Biochemist: The target is a DUF192 domain-containing protein: MATALAFWGHTFIPATPAVDIGRVHIPVEIARDDASLQKGLSGRVSLDPEKGMLFVFPKPDIYPFWMPDMYFPIDIIWINSGYVVDITADVPNDFDPHNPKFYAPKTPVQYVLEVNAGFARTQNINIGDKAVLRI

The starting design is a 63-residue minibinder: MLPDFFVKFVLEKLKEFPDSEEKRKIREQAEKLKEKQEAGKLTNRELLEIIDAYQKFIKKENQ

Structure prediction before any mutation:
Amino acid sequence: MATALAFWGHTFIPATPAVDIGRVHIPVEIARDDASLQKGLSGRVSLDPEKGMLFVFPKPDIYPFWMPDMYFPIDIIWINSGYVVDITADVPNDFDPHNPKFYAPKTPVQYVLEVNAGFARTQNINIGDKAVLRI
Amino acid sequence: MLPDFFVKFVLEKLKEFPDSEEKRKIREQAEKLKEKQEAGKLTNRELLEIIDAYQKFIKKENQ
């Protein structure tokens, strides 16, 4: 038996969660429980340029999002059934508690990907692109 | 991020406005939804409805 072949078949580390949109590989943190879905990226000073946060919901729906305590602008990429179905680009970090703004997809989604503002444009991510979840 | 705190937010912010029939209606709606949220029964449709009602209220108060 070749020892090198045995090592090729082994996985020592769990796969890092990611979303592949077309050819773009995006490592993500997962928000799935109530606390993380409510917290999101709020309170963070920055987000690594190649990374995102993936919000995972139990079923497709119109989930409204808002931006309290955000320190950087984001793109919101709305994902359902393995495709990007909507994109809300360049969402500012200018939350006004006297006039809160909400962001929602045009159709139901089960997954929401938050990335730094401009990411979708720079990576040429568009509505209709395949989105493969590695979670 | 998901606005799970919005119903509570509405109830606190309404205190800053003068009494009116419009304020009473949205306060009563928000109070009912707070009870449903505490029971784990608040639907996304109901959340979207209170968001819309609050935004219309705020827009009118800013005229």

Where does it sit?

Structural biologist: The structures and binding changes here are all computed, with no measurement to confirm them. The binder's N-terminal loop lies among target Leu37, Gln38, Phe57 and Trp66. Its first and third helices meet target loops rich in prolines and aromatics, including Pro64, Pro97, Pro100 and Phe102.

Biochemist: Is binding impaired by L2P in the binder?

Structural biologist: Not at all; it's predicted to improve, making this the running best. In the N-terminal loop, Leu2 has a backbone hydrogen bond to target Leu37. Proline gives up that bond and target Tyr63, but still touches Leu37 and Phe57 and adds Phe55 and Phe65. Its rigid ring may suit this aromatic patch.

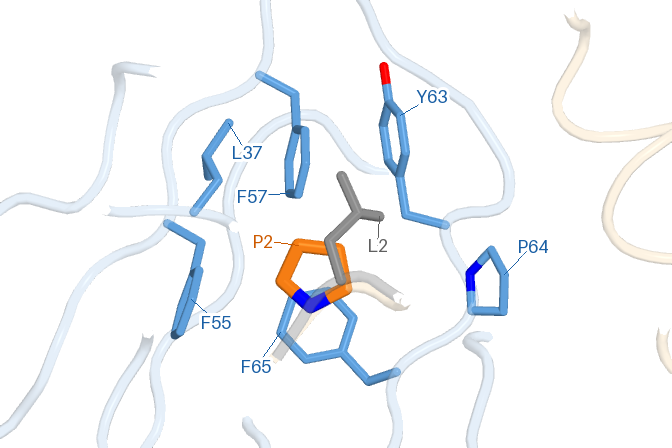
L2P, with the old side chain gray, the new one orange, and target residues including Leu37, Phe55, Phe57 and Phe65 blue. The close-ups each come from a single predicted structure, whose polar contacts are dashed; the text follows the consensus of the predictions, so the two can differ.

Biochemist: What is expected of Y54R relative to the running best?

Structural biologist: Likely much weaker binding. Tyr54, on binder helix 3, rests against target Pro100. With arginine no reliable pose emerges, so losing a useful ring-to-ring contact is only an inference.

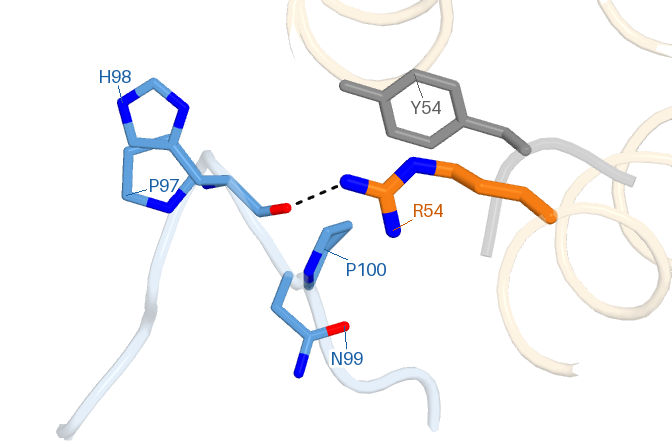
Y54R beside target Pro97, His98, Asn99 and Pro100.

Biochemist: Is binding gained or reduced with L47Q?

Structural biologist: Greatly reduced, by prediction. Leu47 on binder helix 3 starts out against target Pro64, and this candidate cannot be placed confidently. A polar amide may suit that nonpolar spot poorly.

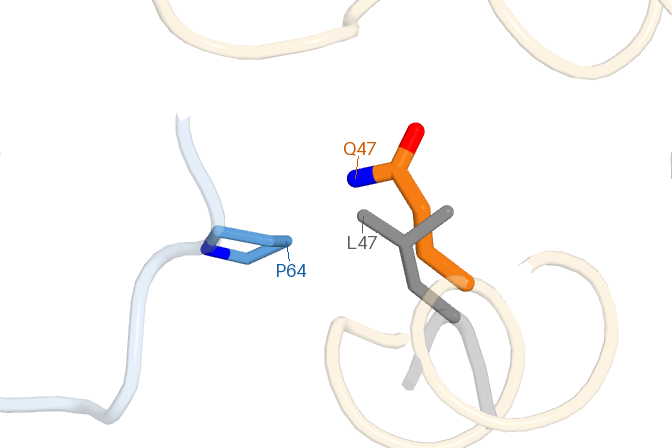
L47Q beside target Pro64.

Biochemist: Does F5H+I51R impair binding?

Structural biologist: Yes, the predicted loss is large. Binder Phe5, on helix 1, touches target Gln38 and Trp66, while binder Ile51, on helix 3, covers target Pro64 and Phe102. The new pose is uncertain, and neither mutation can be blamed alone.

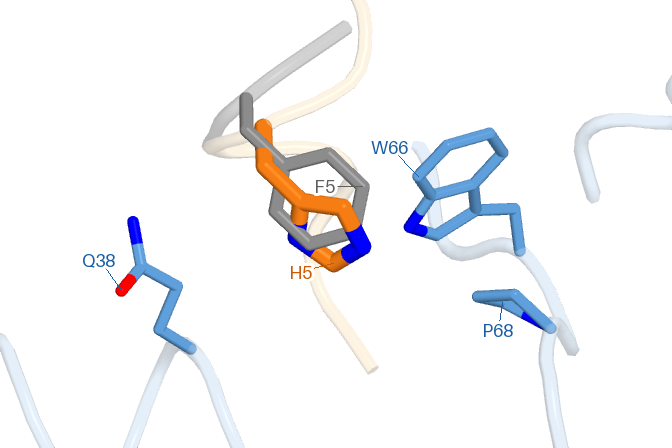
F5H near target Gln38, Trp66 and Pro68.

Biochemist: How should I51K compare with the running best?

Structural biologist: Likely far worse. There is no dependable pose to inspect, but a charge against target Pro64 and Phe102 is plausibly costly, which would also fit the arginine candidate.

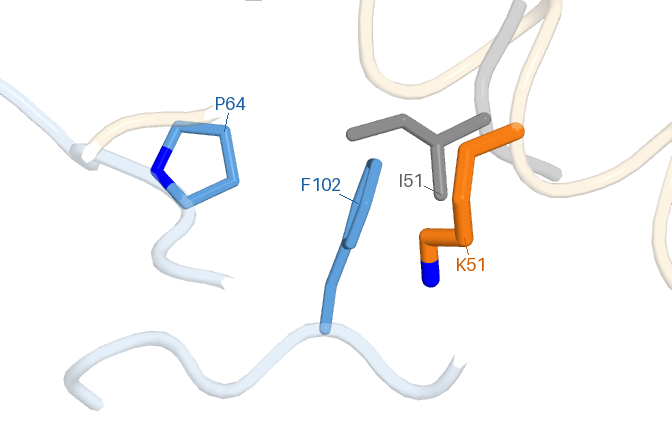
I51K beside target Pro64 and Phe102.

Biochemist: Does M1G gain or lose binding?

Structural biologist: It brings a large predicted gain and is carried forward. Binder Met1 lies against target Lys39, Phe55, Pro68 and their neighbours. Glycine sheds that packing but keeps the backbone hydrogen bonds to target Trp66 and Glu114, and binder Phe9 picks up target Phe95. Perhaps the long methionine crowds the terminus.

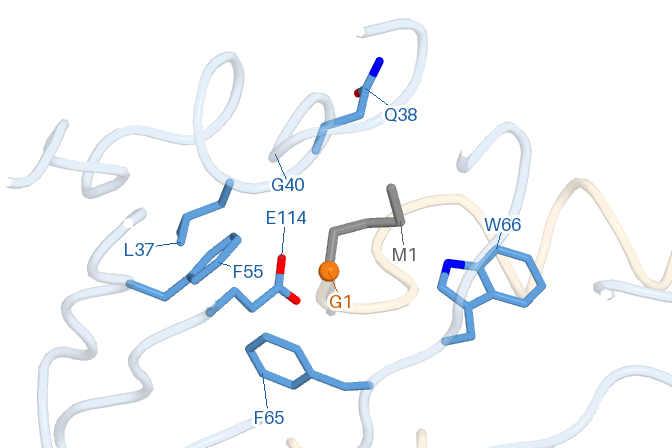
M1G among target Phe55, Trp66 and Glu114.

Biochemist: Is binding impaired by F6Y+I51T?

Structural biologist: Yes, severely in the prediction. Binder Phe6, on helix 1, sits against target Trp66 and Phe102, sharing the latter with binder Ile51. Both mutations bring hydroxyls to a nonpolar patch, a possible cause, but the pose is unresolved and their effects cannot be separated.

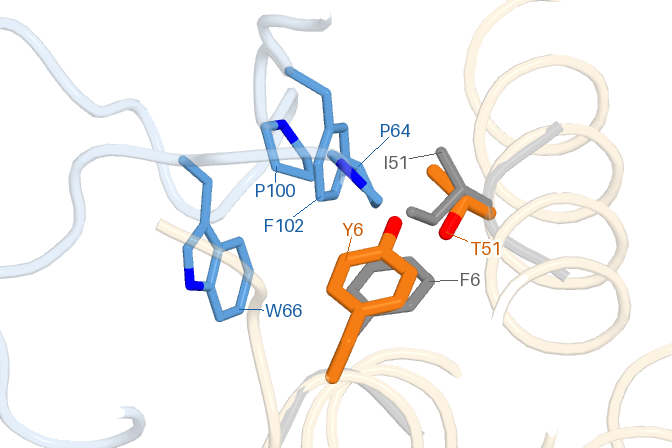
F6Y+I51T laid onto the earlier design's pose, with target Pro64, Trp66, Pro100 and Phe102.

Biochemist: What is the expected outcome of Q55F?

Structural biologist: Likely strongly impaired. Gln55 on binder helix 3 only grazes target Pro100 and Phe102. Phenylalanine packs against both, but binder Phe9 loses target Trp66 and Phe95, and binder Ile58 loses target Asn99. The ring may make room for itself at their expense.

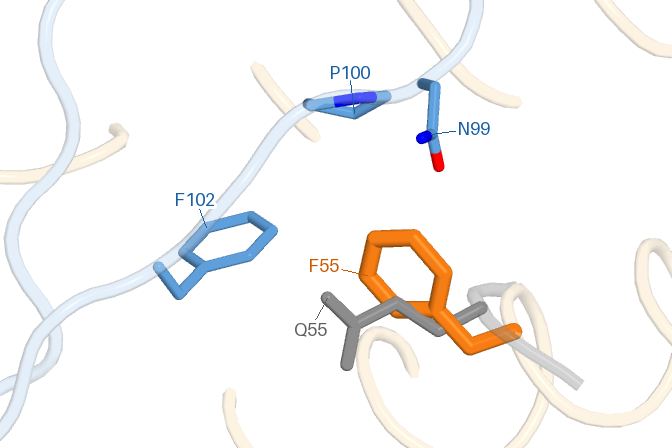
Q55F beside target Asn99, Pro100 and Phe102.

Biochemist: Is binding gained or reduced with K13R+L48N?

Structural biologist: Neither; predicted binding is about the same, so the running best stands. On binder helix 1, Arg13 turns lysine's marginal contact with target His98 into a hydrogen bond. On helix 3, Asn48 keeps leucine's contact with target Pro64 and bonds to the target's Ile62 backbone. These bonds may merely repay the cost of displacing water.

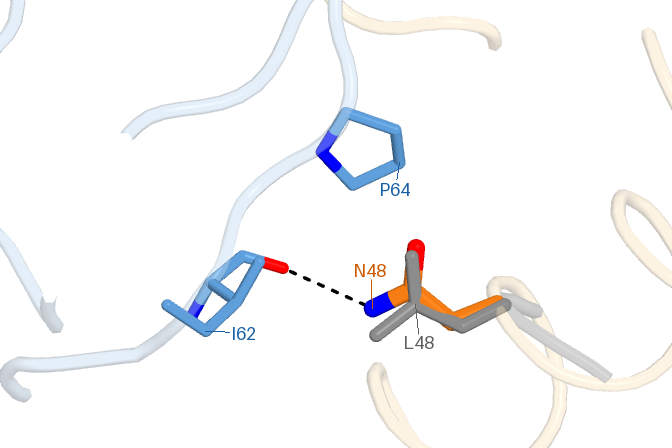
L48N beside target Ile62 and Pro64.

Biochemist: Does D4L impair binding?

Structural biologist: No, modelled binding is enhanced, and the mutation stays. In the binder's loop, Asp4 touches only target Gln38. Leucine also reaches target Asp34 and Leu37, and its backbone bonds to Gln38. Nonpolar packing probably helps, as may removing a negative charge near that aspartate.

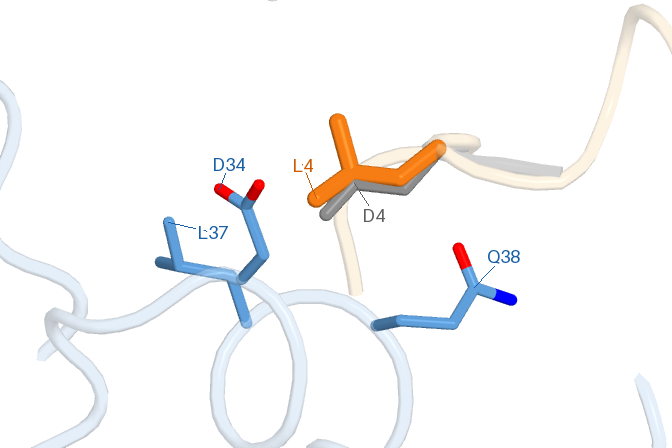
D4L beside target Asp34, Leu37 and Gln38.

Biochemist: How is F9M expected to fare?

Structural biologist: Likely worse than the running best. From binder helix 1, Phe9 spans target Trp66, Pro97 and Pro100. Methionine retains only Trp66, suggesting that the broad ring bridges the two target loops.

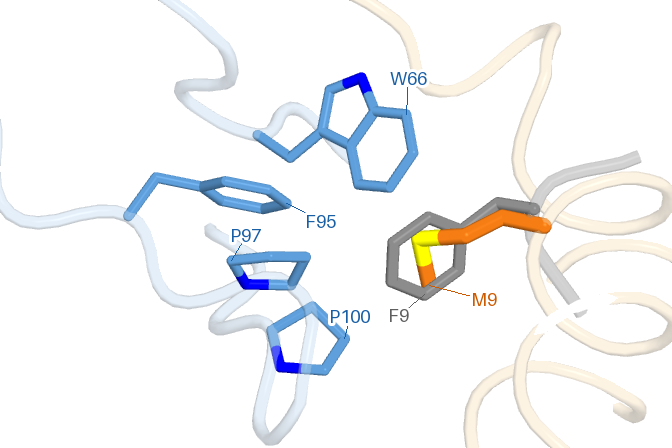
F9M among target Trp66, Phe95, Pro97 and Pro100.

Biochemist: Is there a gain or a loss with E16T?

Structural biologist: Neither is predicted, and it isn't kept. Glu16 on binder helix 1 just brushes target His98, and threonine makes no lasting contact, so little seems to be at stake.

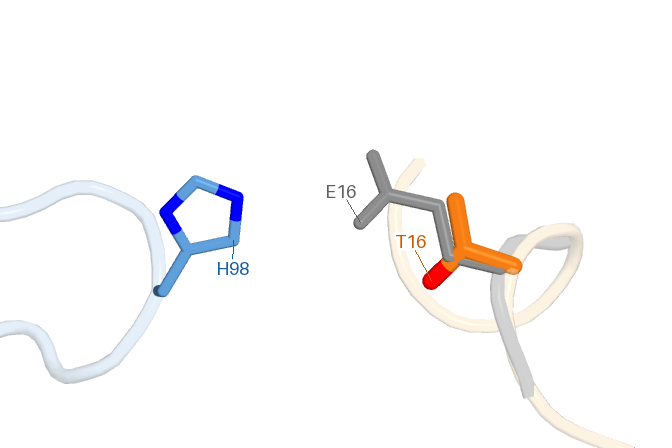
E16T near target His98.

Biochemist: Is binding impaired by F5H alone?

Structural biologist: No, it's predicted to be preserved, leaving the running best unchanged. Like phenylalanine, histidine touches target Gln38 and has a hydrogen bond to it. That points to I51R as the trouble in the earlier pair, though the binder has since changed.

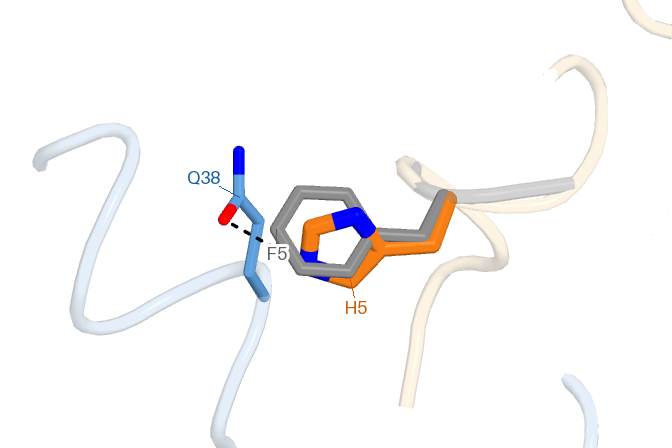
F5H beside target Gln38.

Biochemist: What is the expectation for K13M?

Structural biologist: Likely comparable, so it isn't adopted. Methionine keeps lysine's contact with target Pro97 and adds His98, to which binder Glu16 now bonds. Again, extra contact at this edge brings no evident benefit.

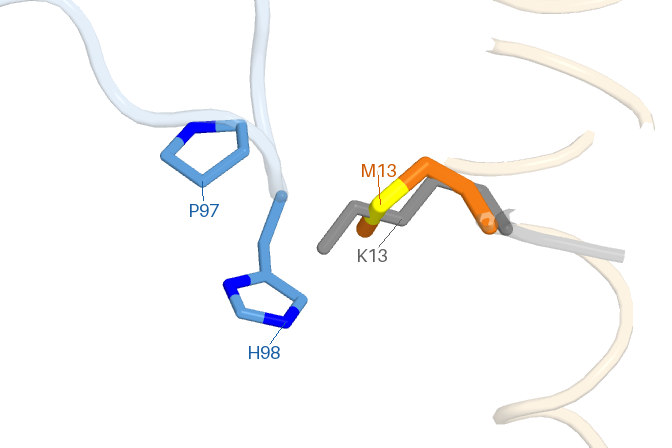
K13M beside target Pro97 and His98.

Biochemist: Is binding gained or reduced with G1P+F5G?

Structural biologist: Gained, by prediction, and both join the running best. Binder Pro1 loses the bond to target Glu114, keeps the backbone bond to Trp66, and nestles against target Lys39, Phe55, Trp66 and Pro68. Binder Gly5 largely lets go of target Gln38, and binder Leu4 loses target Asp34. Proline may offer packing without methionine's length, but neither mutation can take sole credit.

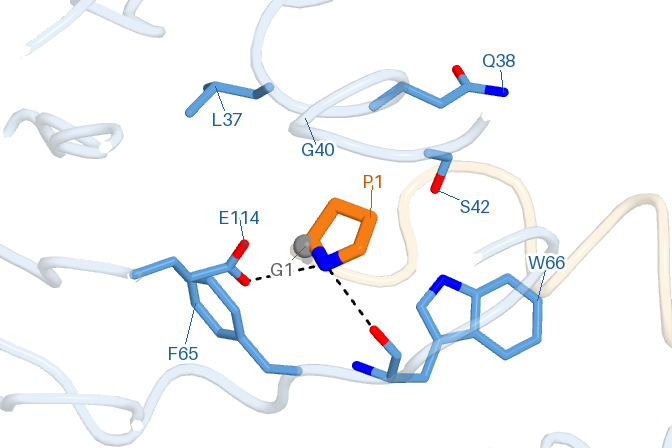
G1P among target Gln38, Phe65, Trp66 and Glu114.

Biochemist: Does L48F impair binding?

Structural biologist: Yes, it's predicted to be weaker. Phenylalanine keeps leucine's contact with target Pro64 and adds Ile62. Binder Leu47 also gains target Pro64, but binder Gln55 loses target Phe102. The bulk may shift how helix 3 sits.

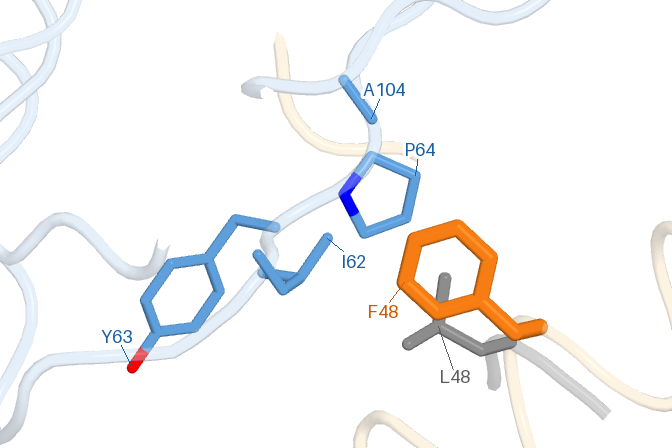
L48F near target Ile62, Tyr63 and Pro64.

Biochemist: How should Q55Y compare with the running best?

Structural biologist: Likely far worse. Binder Gln55 rests on target Phe102, whereas tyrosine finds no stable contact, although binder Lys13 gains a bond to target His98. Both aromatics fare badly here, suggesting limited room.

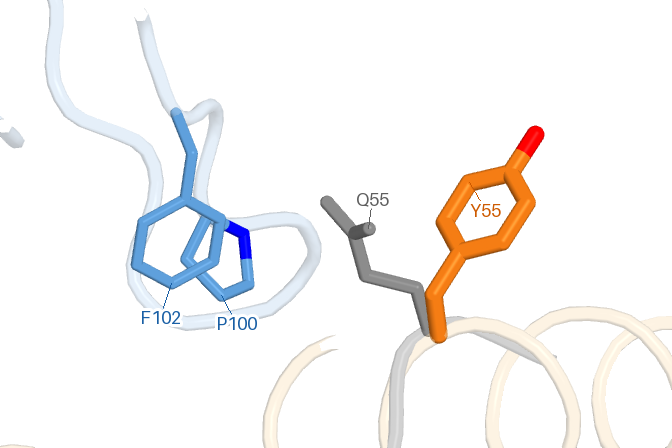
Q55Y near target Pro100 and Phe102.

Biochemist: Is binding gained or reduced with P3L?

Structural biologist: Sharply reduced, in the prediction. Leucine keeps this loop proline's contacts with target Pro64, Trp66 and Phe102, adding Phe65 and a backbone bond to Pro64. The contacts don't explain the drop; lost loop rigidity might.

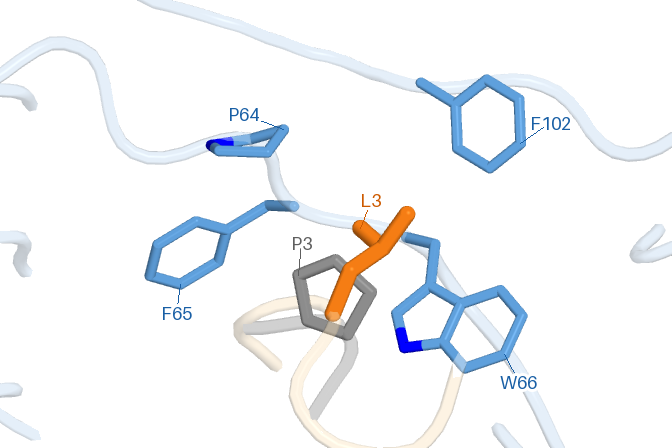
P3L among target Pro64, Phe65, Trp66 and Phe102.

Biochemist: Is binding impaired by F9V?

Structural biologist: Yes, computed binding falls. Valine keeps target Trp66 but loses Phe95, Pro97 and Pro100, while binder Tyr54 and Gln55 lose their packing too. Like methionine, it seems unable to bridge the loops.

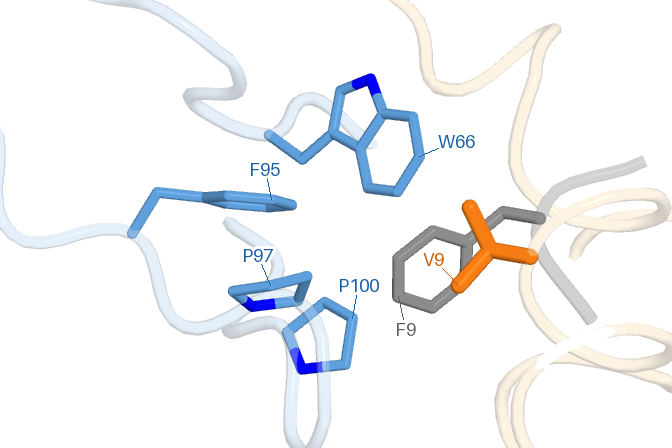
F9V among target Trp66, Phe95, Pro97 and Pro100.

Biochemist: Which design is best overall?

Structural biologist: The one carrying M1P+L2P+D4L+F5G, predicted to bind far better than the start, with a confidently modelled interface: PPPLGFVKFVLEKLKEFPDSEEKRKIREQAEKLKEKQEAGKLTNRELLEIIDAYQKFIKKENQ

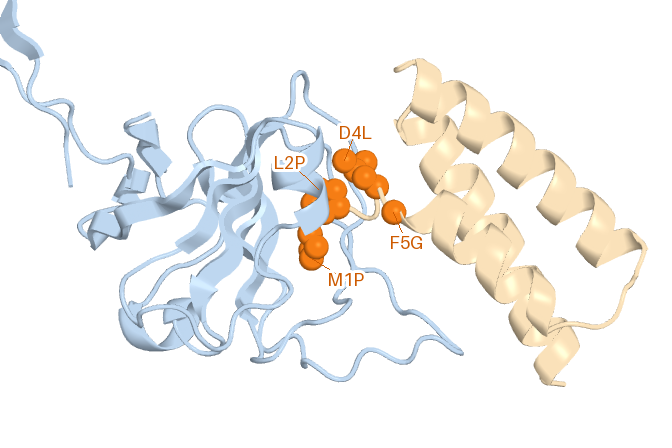
The final complex, with the target pale blue, the binder pale orange, and side chains that differ from the start as orange spheres.

Biochemist: What does this target want from a binder?

Structural biologist: The predictions favor a compact, proline-rich N-terminus. Binder position 1 bonds through its backbone to target Trp66, binder Pro2 and Pro3 meet the target's aromatics, and binder Leu4 lies against target Leu37. Position 5 needs no large side chain.

On the binder's helices, they favor keeping the rings of Phe6, Phe9 and Tyr54, along with nonpolar Leu47 and Ile51, facing the target's proline-rich loops. Binder Asn44 bonds to target Asp61 and Ile62, though no candidate probes its importance.

They argue against charge or added polarity at binder positions 47 and 51, arginine at 54, aromatics at 48 and 55, methionine at 1, and replacing Pro3 or Phe9. Extra contacts around target His98 bring no predicted advantage.